Substitutions in a nanobody against a Flavobacteriaceae monooxygenase

The target was an antibiotic biosynthesis monooxygenase from Flavobacteriaceae.

Target sequence: MIMEIMVKFELSAQENHIENIKVFFEKILQDTRDFDGCTGAQVSRSEQNPDKIVLIEYWESDTHFQKYLDWRKQTGDFNTLGSMLTTDPDIQIFELITTA

Starting nanobody, numbered sequentially along the chain: QVQLQESGGGLVQAGGSLRLSCAASGNTSGIDIVGWYRQAPGKERELVASISSSGSTNYADSVKGRFTISRDNAKNTVYLQMNSLKPEDTAVYYCAALVIRRGVSNPRTYTYTAYWGQGTQVTVSS

Here is the predicted structure of the unmutated complex.
Amino acid sequence: MIMEIMVKFELSAQENHIENIKVFFEKILQDTRDFDGCTGAQVSRSEQNPDKIVLIEYWESDTHFQKYLDWRKQTGDFNTLGSMLTTDPDIQIFELITTA
Amino acid sequence: QVQLQESGGGLVQAGGSLRLSCAASGNTSGIDIVGWYRQAPGKERELVASISSSGSTNYADSVKGRFTISRDNAKNTVYLQMNSLKPEDTAVYYCAALVIRRGVSNPRTYTYTAYWGQGTQVTVSS
């Protein structure tokens, strides 16, 4: 069954790297939004824990996300992102129940 | 599981060259990208160079034109050729392998796992 999904990346930034992470996402997120099957991508910062950053991506299907992920792995951007984090990202996939 | 063993560090005079090796063993077919990082005393760890499973490379601006990352797939080994070394290149160099996989027990997750080597000291004397 093909189902729309949301993918949540939880990121823990190194001290003094929040601005670098913002610039990094400003550079790469348009490629994400333009990728076949992406219907949205947003990066937000937690008010309660300012080192915590959440990237939310919306995809028409799990297969679209898998193709995007395979492509993104080749660009080196995951290595660049990882160098600014204190822990490995937490990546979770959600079935989209409603778009209201 | 991925295990990484670094070699090739040492003491070298400014202007000299070194070649670092990162030999991977274990489940190496799942490695998406290998990176070399360095950390000088009192500084944060920084990415130096990376090479993806497809062979795409990236370099920090501070090393472009001087360092070359390459891979020998038959040996499961990634190399960092460091030429025209400067005292500023003095650091502990680490390799790291990045594996991003769909969760087996929980297919609603992806695991993002970095495996690190032990580090090898590079010291560039003036």
């Amino acid at each position: 069954m093909i189902m729309e999904i949301m993918v949540k990346f939880e990121l823990s930034a190194q001290e003094n790297h929040i601005e670098n992470i913002k610039v990094f996402f400003e550079k790469i997120l348009q490629d994400t939004r333009d990728f076949d099957g992406c219907t949205g991508a947003q990066v937000s910062r937690s008010e309660q824990n300012p080192d915590k950053i959440v990237l939310i991506e919306y995809w028409e299907s799990d297969t679209h996300f898998q193709k995007y992920l395979d492509w993104r792995k080749q660009t080196g951007d995951f290595n660049t992102l990882g160098s600014m984090l204190t822990t490995d990202p937490d990546i979770q996939i959600f079935e989209l129940i409603t778009t209201a | 599981q991925v295990q990484l063993q670094e070699s090739g560090g040492g003491l070298v005079q400014a202007g000299g060259s070194l070649r670092l090796s990162c030999a991977a063993s274990g489940n190496t077919s799942g490695i998406d990208i290998v990176g070399w990082y360095r950390q000088a005393p009192g500084k944060e760890r920084e990415l130096v160079a990376s090479i993806s499973s497809s062979g795409s490379t990236n370099y920090a601006d501070s090393v472009k034109g001087r360092f070359t990352i390459s891979r020998d797939n038959a040996k499961n080994t990634v190399y960092l050729q460091m030429n025209s070394l400067k005292p500023e290149d003095t650091a502990v160099y680490y390799c790291a392998a990045l594996v991003i996989r769909r969760g087996v027990s929980n297919p609603r997750t992806y695991t993002y796992t970095a495996y690190w080597g032990q580090g090898t000291q590079v010291t560039v004397s003036s």

All structures and binding changes were computed predictions, and none was checked by measurement.

The first round changed tyrosine 112 to glutamate in the nanobody's CDR3, which pushed predicted binding downward. Tyr112 had rested against target Phe78, Asp88 and Pro89 and hydrogen-bonded to the Phe78 backbone. The variant could not be placed reliably, perhaps because a charge suited this largely nonpolar patch poorly. The starting design remained the current lead.

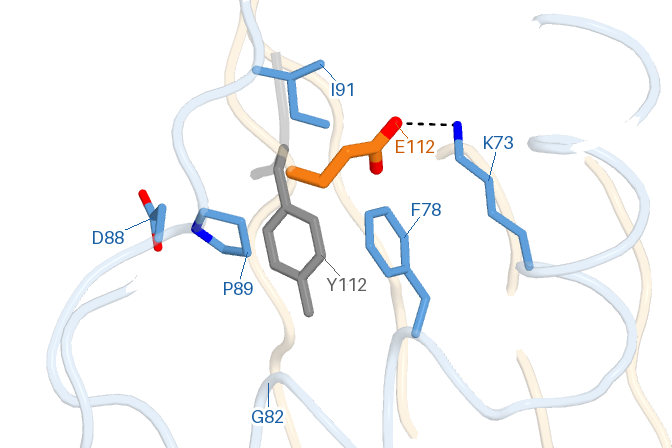
Tyrosine 112 (gray) to glutamate (orange), with target residues including Phe78, Asp88 and Pro89 in blue. Throughout, dashed lines are the polar contacts of just the one model drawn; the discussion ignores those that don't recur across predictions.

Changing threonine 113 to valine, also in CDR3, was predicted to leave the nanobody far less able to bind. Thr113 had only grazed target Asp88, so its contacts did not explain why the variant lacked a dependable pose. Threonine stayed.

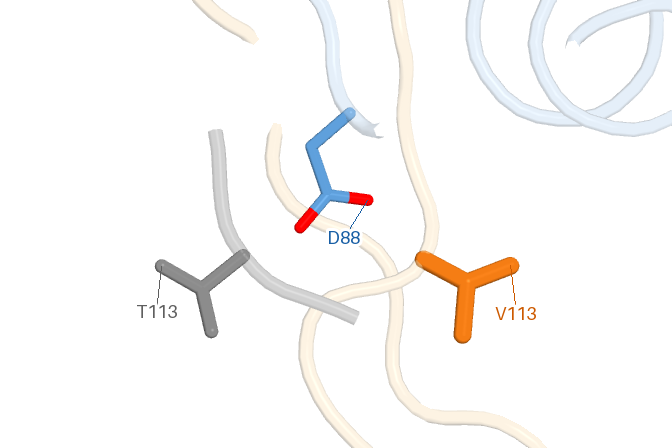
Threonine 113 to valine, overlaid on the earlier pose near target Asp88.

Predicted affinity after changing tyrosine 112 to lysine was sharply reduced. No trustworthy pose replaced the ring's packing around target Phe78. Both charges had now been rejected here, suggesting that nonpolar contact mattered more than pairing with target Asp88.

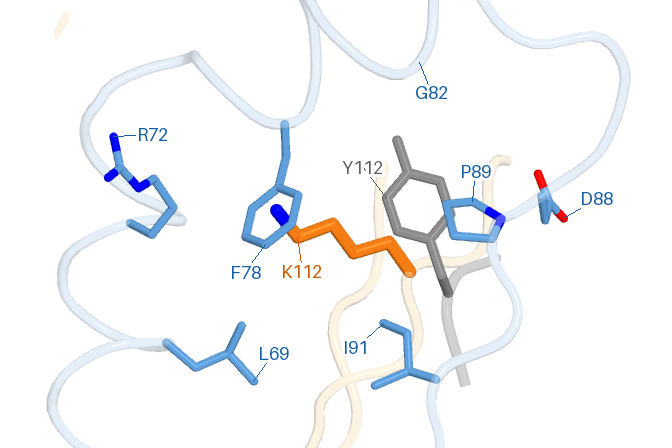
Tyrosine 112 to lysine, overlaid on the earlier pose near target Phe78, Asp88 and Pro89.

In CDR1, changing aspartate 32 to leucine drove modelled binding far downward, and the variant was dropped. Asp32 had formed a salt bridge with target Lys73. Leucine cannot pair with that charge, which may be why no convincing complex emerged.

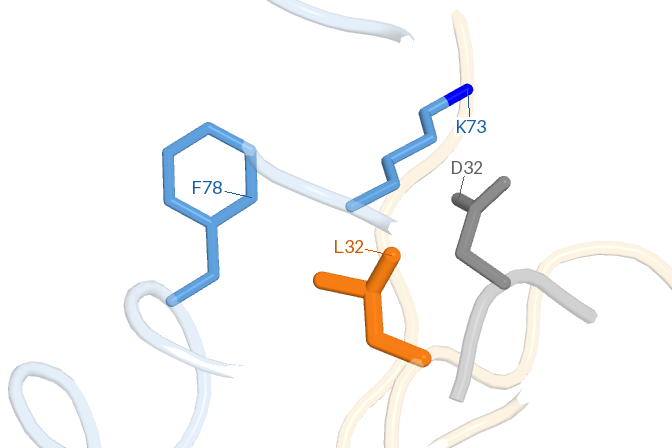
Aspartate 32 to leucine, with target Lys73 and Phe78.

The next round combined aspartate 32 to arginine, serine 52 to asparagine, asparagine 58 to serine and tyrosine 112 to leucine. This variant was expected to bind far less well and was discarded. In CDR2, Ser52 had touched target Gln74 and Asn58 had hydrogen-bonded to the target Thr75 backbone. The new pose was uncertain. Arg32 might have repelled target Lys73, but no single substitution could be blamed.

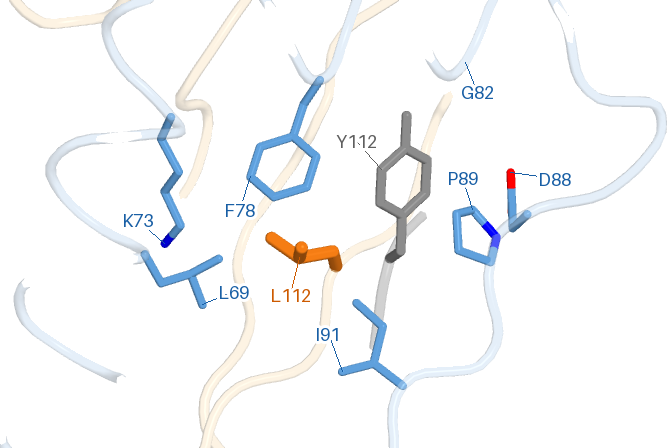
Tyrosine 112 to leucine, overlaid on the earlier pose near target Phe78, Pro89 and Ile91.

Computed affinity after changing leucine 98 to proline in CDR3 was essentially unchanged. Leucine had lain against target Phe78, whereas proline met Lys73 and Asn79. Nanobody Tyr37 and Ala96 gained packing while Asp32 lost some, possibly an even trade. The current lead kept leucine.

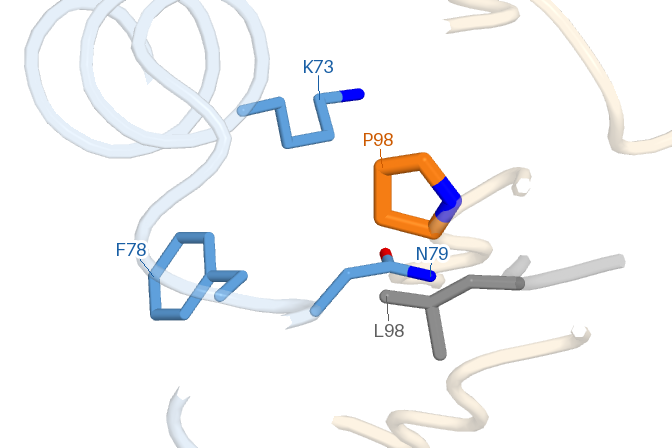
Leucine 98 to proline, with target Lys73, Phe78 and Asn79.

Changing alanine 114 to isoleucine, late in CDR3, pushed predicted binding upward. Alanine had scarcely reached target Asp88, while isoleucine settled against target Gly82. Glycine leaves a helix surface open, and the larger nonpolar side chain probably covered it. This variant became the current lead.

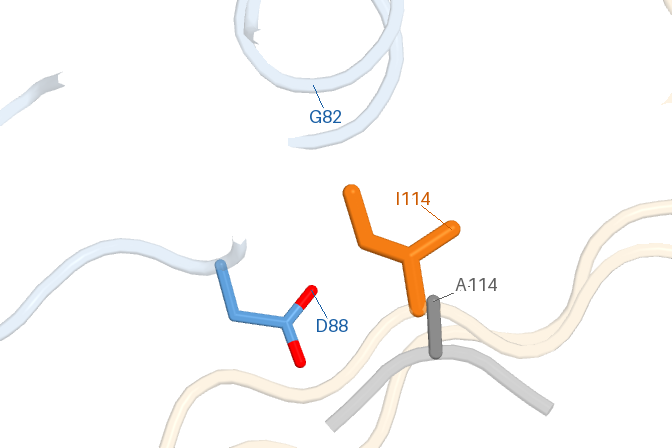
Alanine 114 to isoleucine, with target Gly82 and Asp88.

The tyrosine 112 to methionine variant was predicted to bind about as well as the current lead. Methionine held on to target Phe78 and Pro89 but gave up the Ile91 contact and the hydrogen bond to Phe78. Nanobody Ile100 also lost its backbone bond to target Lys73. A flexible nonpolar chain apparently could stand in for the ring, though tyrosine was retained in this round.

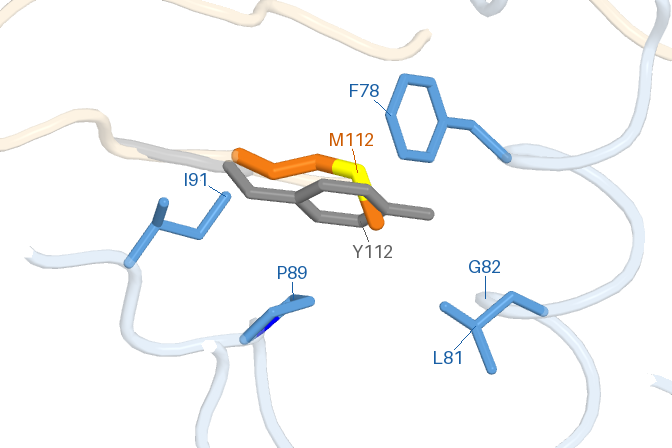
Tyrosine 112 to methionine, with target Phe78, Pro89 and Ile91.

Modelled affinity after changing isoleucine 33 to valine, isoleucine 100 to leucine and arginine 108 to glycine was reduced. In CDR1, Val33 kept target Lys73 but lost Asn79. In CDR3, Leu100 lost isoleucine's hold on target Leu69, Lys73 and Phe78, while Gly108 lost a salt bridge to target Glu95 and a backbone hydrogen bond to Ile93. Any of these losses could have contributed, and the set was not kept.

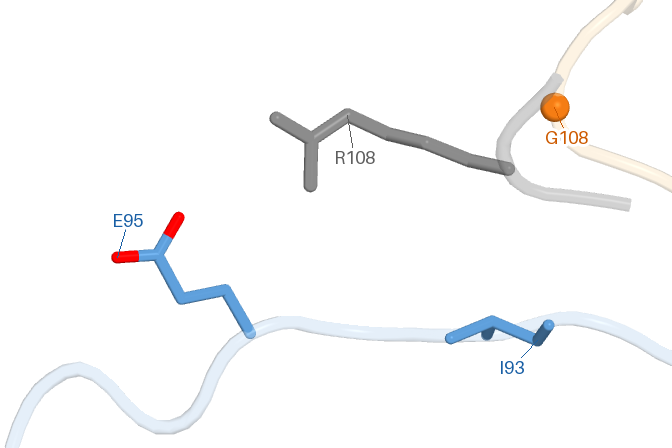
Arginine 108 to glycine, with target Ile93 and Glu95.

Together, serine 50 to arginine, isoleucine 100 to valine, arginine 108 to lysine and tyrosine 112 to glycine sent predicted binding steeply downward. Ser50 in CDR2 had only skimmed target Gly76 and Asn79. Arginine might have crowded that spot, and smaller residues at 100 and 112 might have uncovered target Phe78, but the variant had no reliable pose to inspect. The current lead stood.

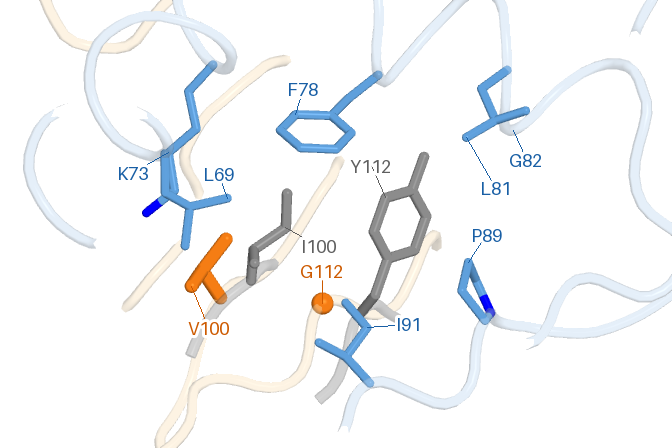
Tyrosine 112 to glycine and isoleucine 100 to valine, overlaid on the earlier pose near target Leu69, Phe78 and Pro89.

A variant combining isoleucine 100 to leucine, tyrosine 112 to methionine and threonine 113 to arginine was expected to bind better. Leu100 lay against target Leu69, Lys73 and Phe78, and Met112 against Phe78, Pro89 and Ile91, both without their predecessors' hydrogen bonds. Arg113 turned a glancing contact with target Asp88 into a salt bridge, and framework Tyr37 and Trp116 reached target Thr80 and Ser83, respectively. The charge pair plausibly helped, although it was not tested alone. All three substitutions entered the current lead.

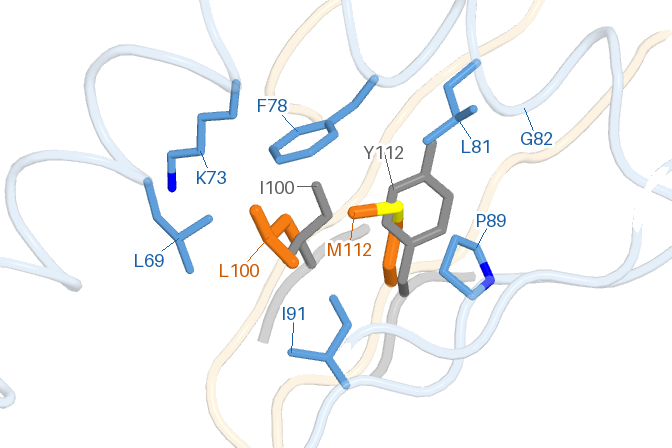
Tyrosine 112 to methionine and isoleucine 100 to leucine, with target Leu69, Phe78 and Ile91.

Predicted affinity after changing aspartate 32 to isoleucine was greatly reduced. As with leucine, a nonpolar residue replaced the salt-bridge partner of target Lys73 and the pose became uncertain, again suggesting that the acid mattered. Aspartate stayed.

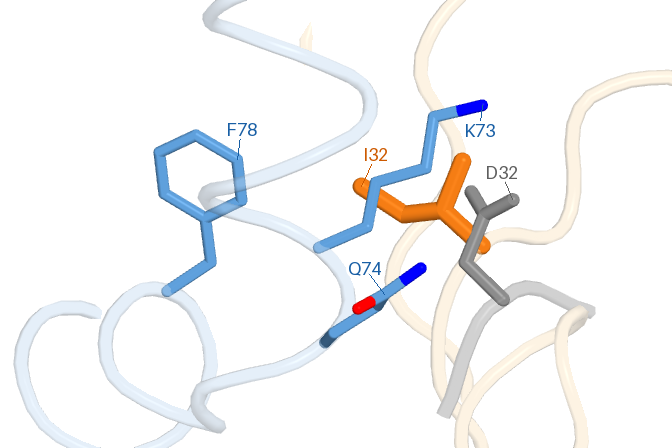
Aspartate 32 to isoleucine, with target Lys73, Gln74 and Phe78.

Changing leucine 98 to arginine pushed computed binding far downward, so leucine remained. It had been nestled against target Lys73 and Phe78, whereas the variant found no clear placement. Since proline had been tolerated, the likely trouble was a long, positive side chain beside the target's lysine.

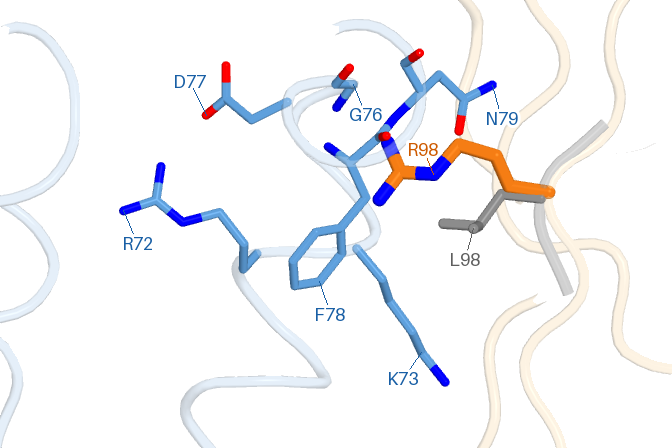
Leucine 98 to arginine, overlaid on the earlier pose near target Lys73 and Phe78.

On its own, isoleucine 33 to valine was predicted to leave the nanobody better able to bind. Isoleucine had been touching target Gln74, and valine met Lys73 instead. Nanobody Tyr37 moved its hydrogen bond from the backbone of target Thr80 to that of Gly76, the Ala97 backbone gained one to target Asn79, and Ser54 lost one to target Gln74. The smaller side chain may have let the surfaces settle together differently. Val33 joined the current lead.

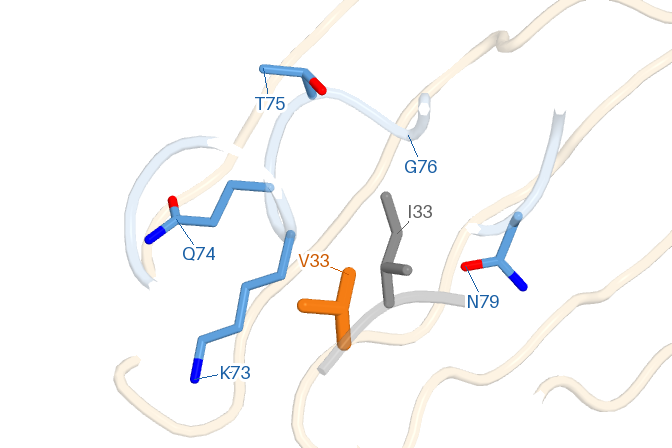
Isoleucine 33 to valine, with target Lys73, Gln74, Gly76 and Asn79.

Modelled affinity after changing arginine 108 to glycine alone was about the same. Both residues made a backbone hydrogen bond with target Ile93, and arginine's bridge to Glu95 was already absent, so the side chain seemed dispensable. The current lead was left as it was.

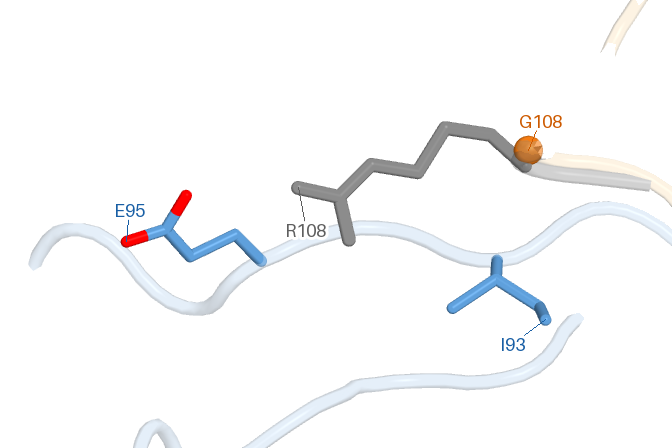
Arginine 108 to glycine, with target Ile93 and Glu95.

Combining asparagine 58 to tyrosine, valine 99 to isoleucine, glycine 103 to serine and arginine 108 to glycine pushed predicted binding upward. Position 58 still only brushed target Gln74, CDR3 positions 99 and 103 made no lasting contact before or after, and Gly108 preserved the bond to target Ile93. The gains lay in the framework: Tyr37 and Leu47 leaned on target Gly76 and Thr75, and Glu44 formed a salt bridge with target Lys27. The effect was probably indirect and could not be assigned to one substitution. All four were kept.

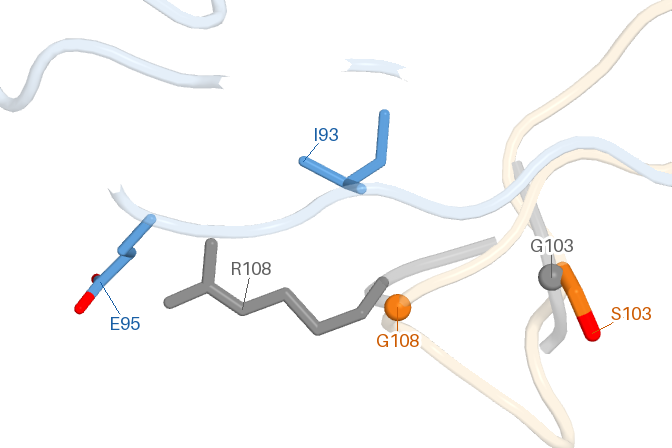
Arginine 108 to glycine and glycine 103 to serine, with target Ile93 and Glu95.

That variant was the best overall, with a confidently modelled interface and far better predicted binding than the start. It contained Val33, Leu100 and Gly108, the same trio that had set back an earlier lead, so their effect appeared to depend on the surrounding sequence.

Final nanobody: QVQLQESGGGLVQAGGSLRLSCAASGNTSGIDVVGWYRQAPGKERELVASISSSGSTYYADSVKGRFTISRDNAKNTVYLQMNSLKPEDTAVYYCAALILRRSVSNPGTYTMRIYWGQGTQVTVSS

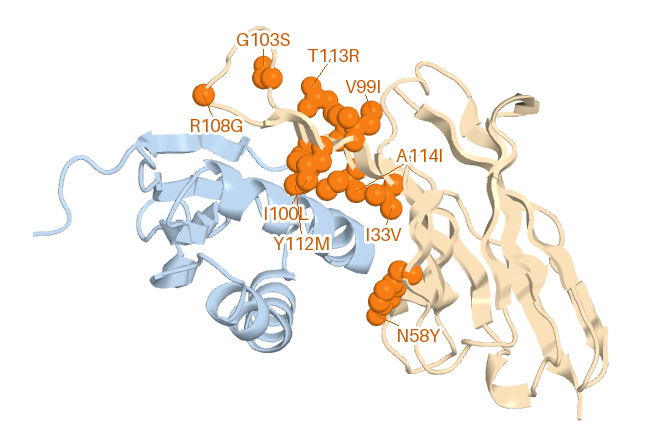
The final complex, with the target pale blue, the nanobody pale orange and side chains that differ from the start as orange spheres.

Overall, the predictions favored a nonpolar CDR3 face over target Leu69, Phe78, Pro89 and Ile91, supplied by Leu98, Leu100, the unvaried Tyr110 and methionine or tyrosine at 112. They preferred the larger isoleucine at 114, against target Gly82, and the smaller valine at 33, against target Lys73. Nanobody positions 108 and 110 paired through their backbones with target Ile93 and Ile91, and glycine sufficed at 108. Framework Tyr37, Leu47 and Trp116 extended the interface along the target from Thr75 to Ser83.

Around that core, nanobody Arg102 and Glu44 met opposite charges at target Asp62 and Lys27. The predictions also favored keeping Asp32 and, less certainly, Arg113, although neither salt bridge appeared among the final model's contacts. They argued against a charge at 112, arginine at 98, valine at 113 and nonpolar replacements for Asp32.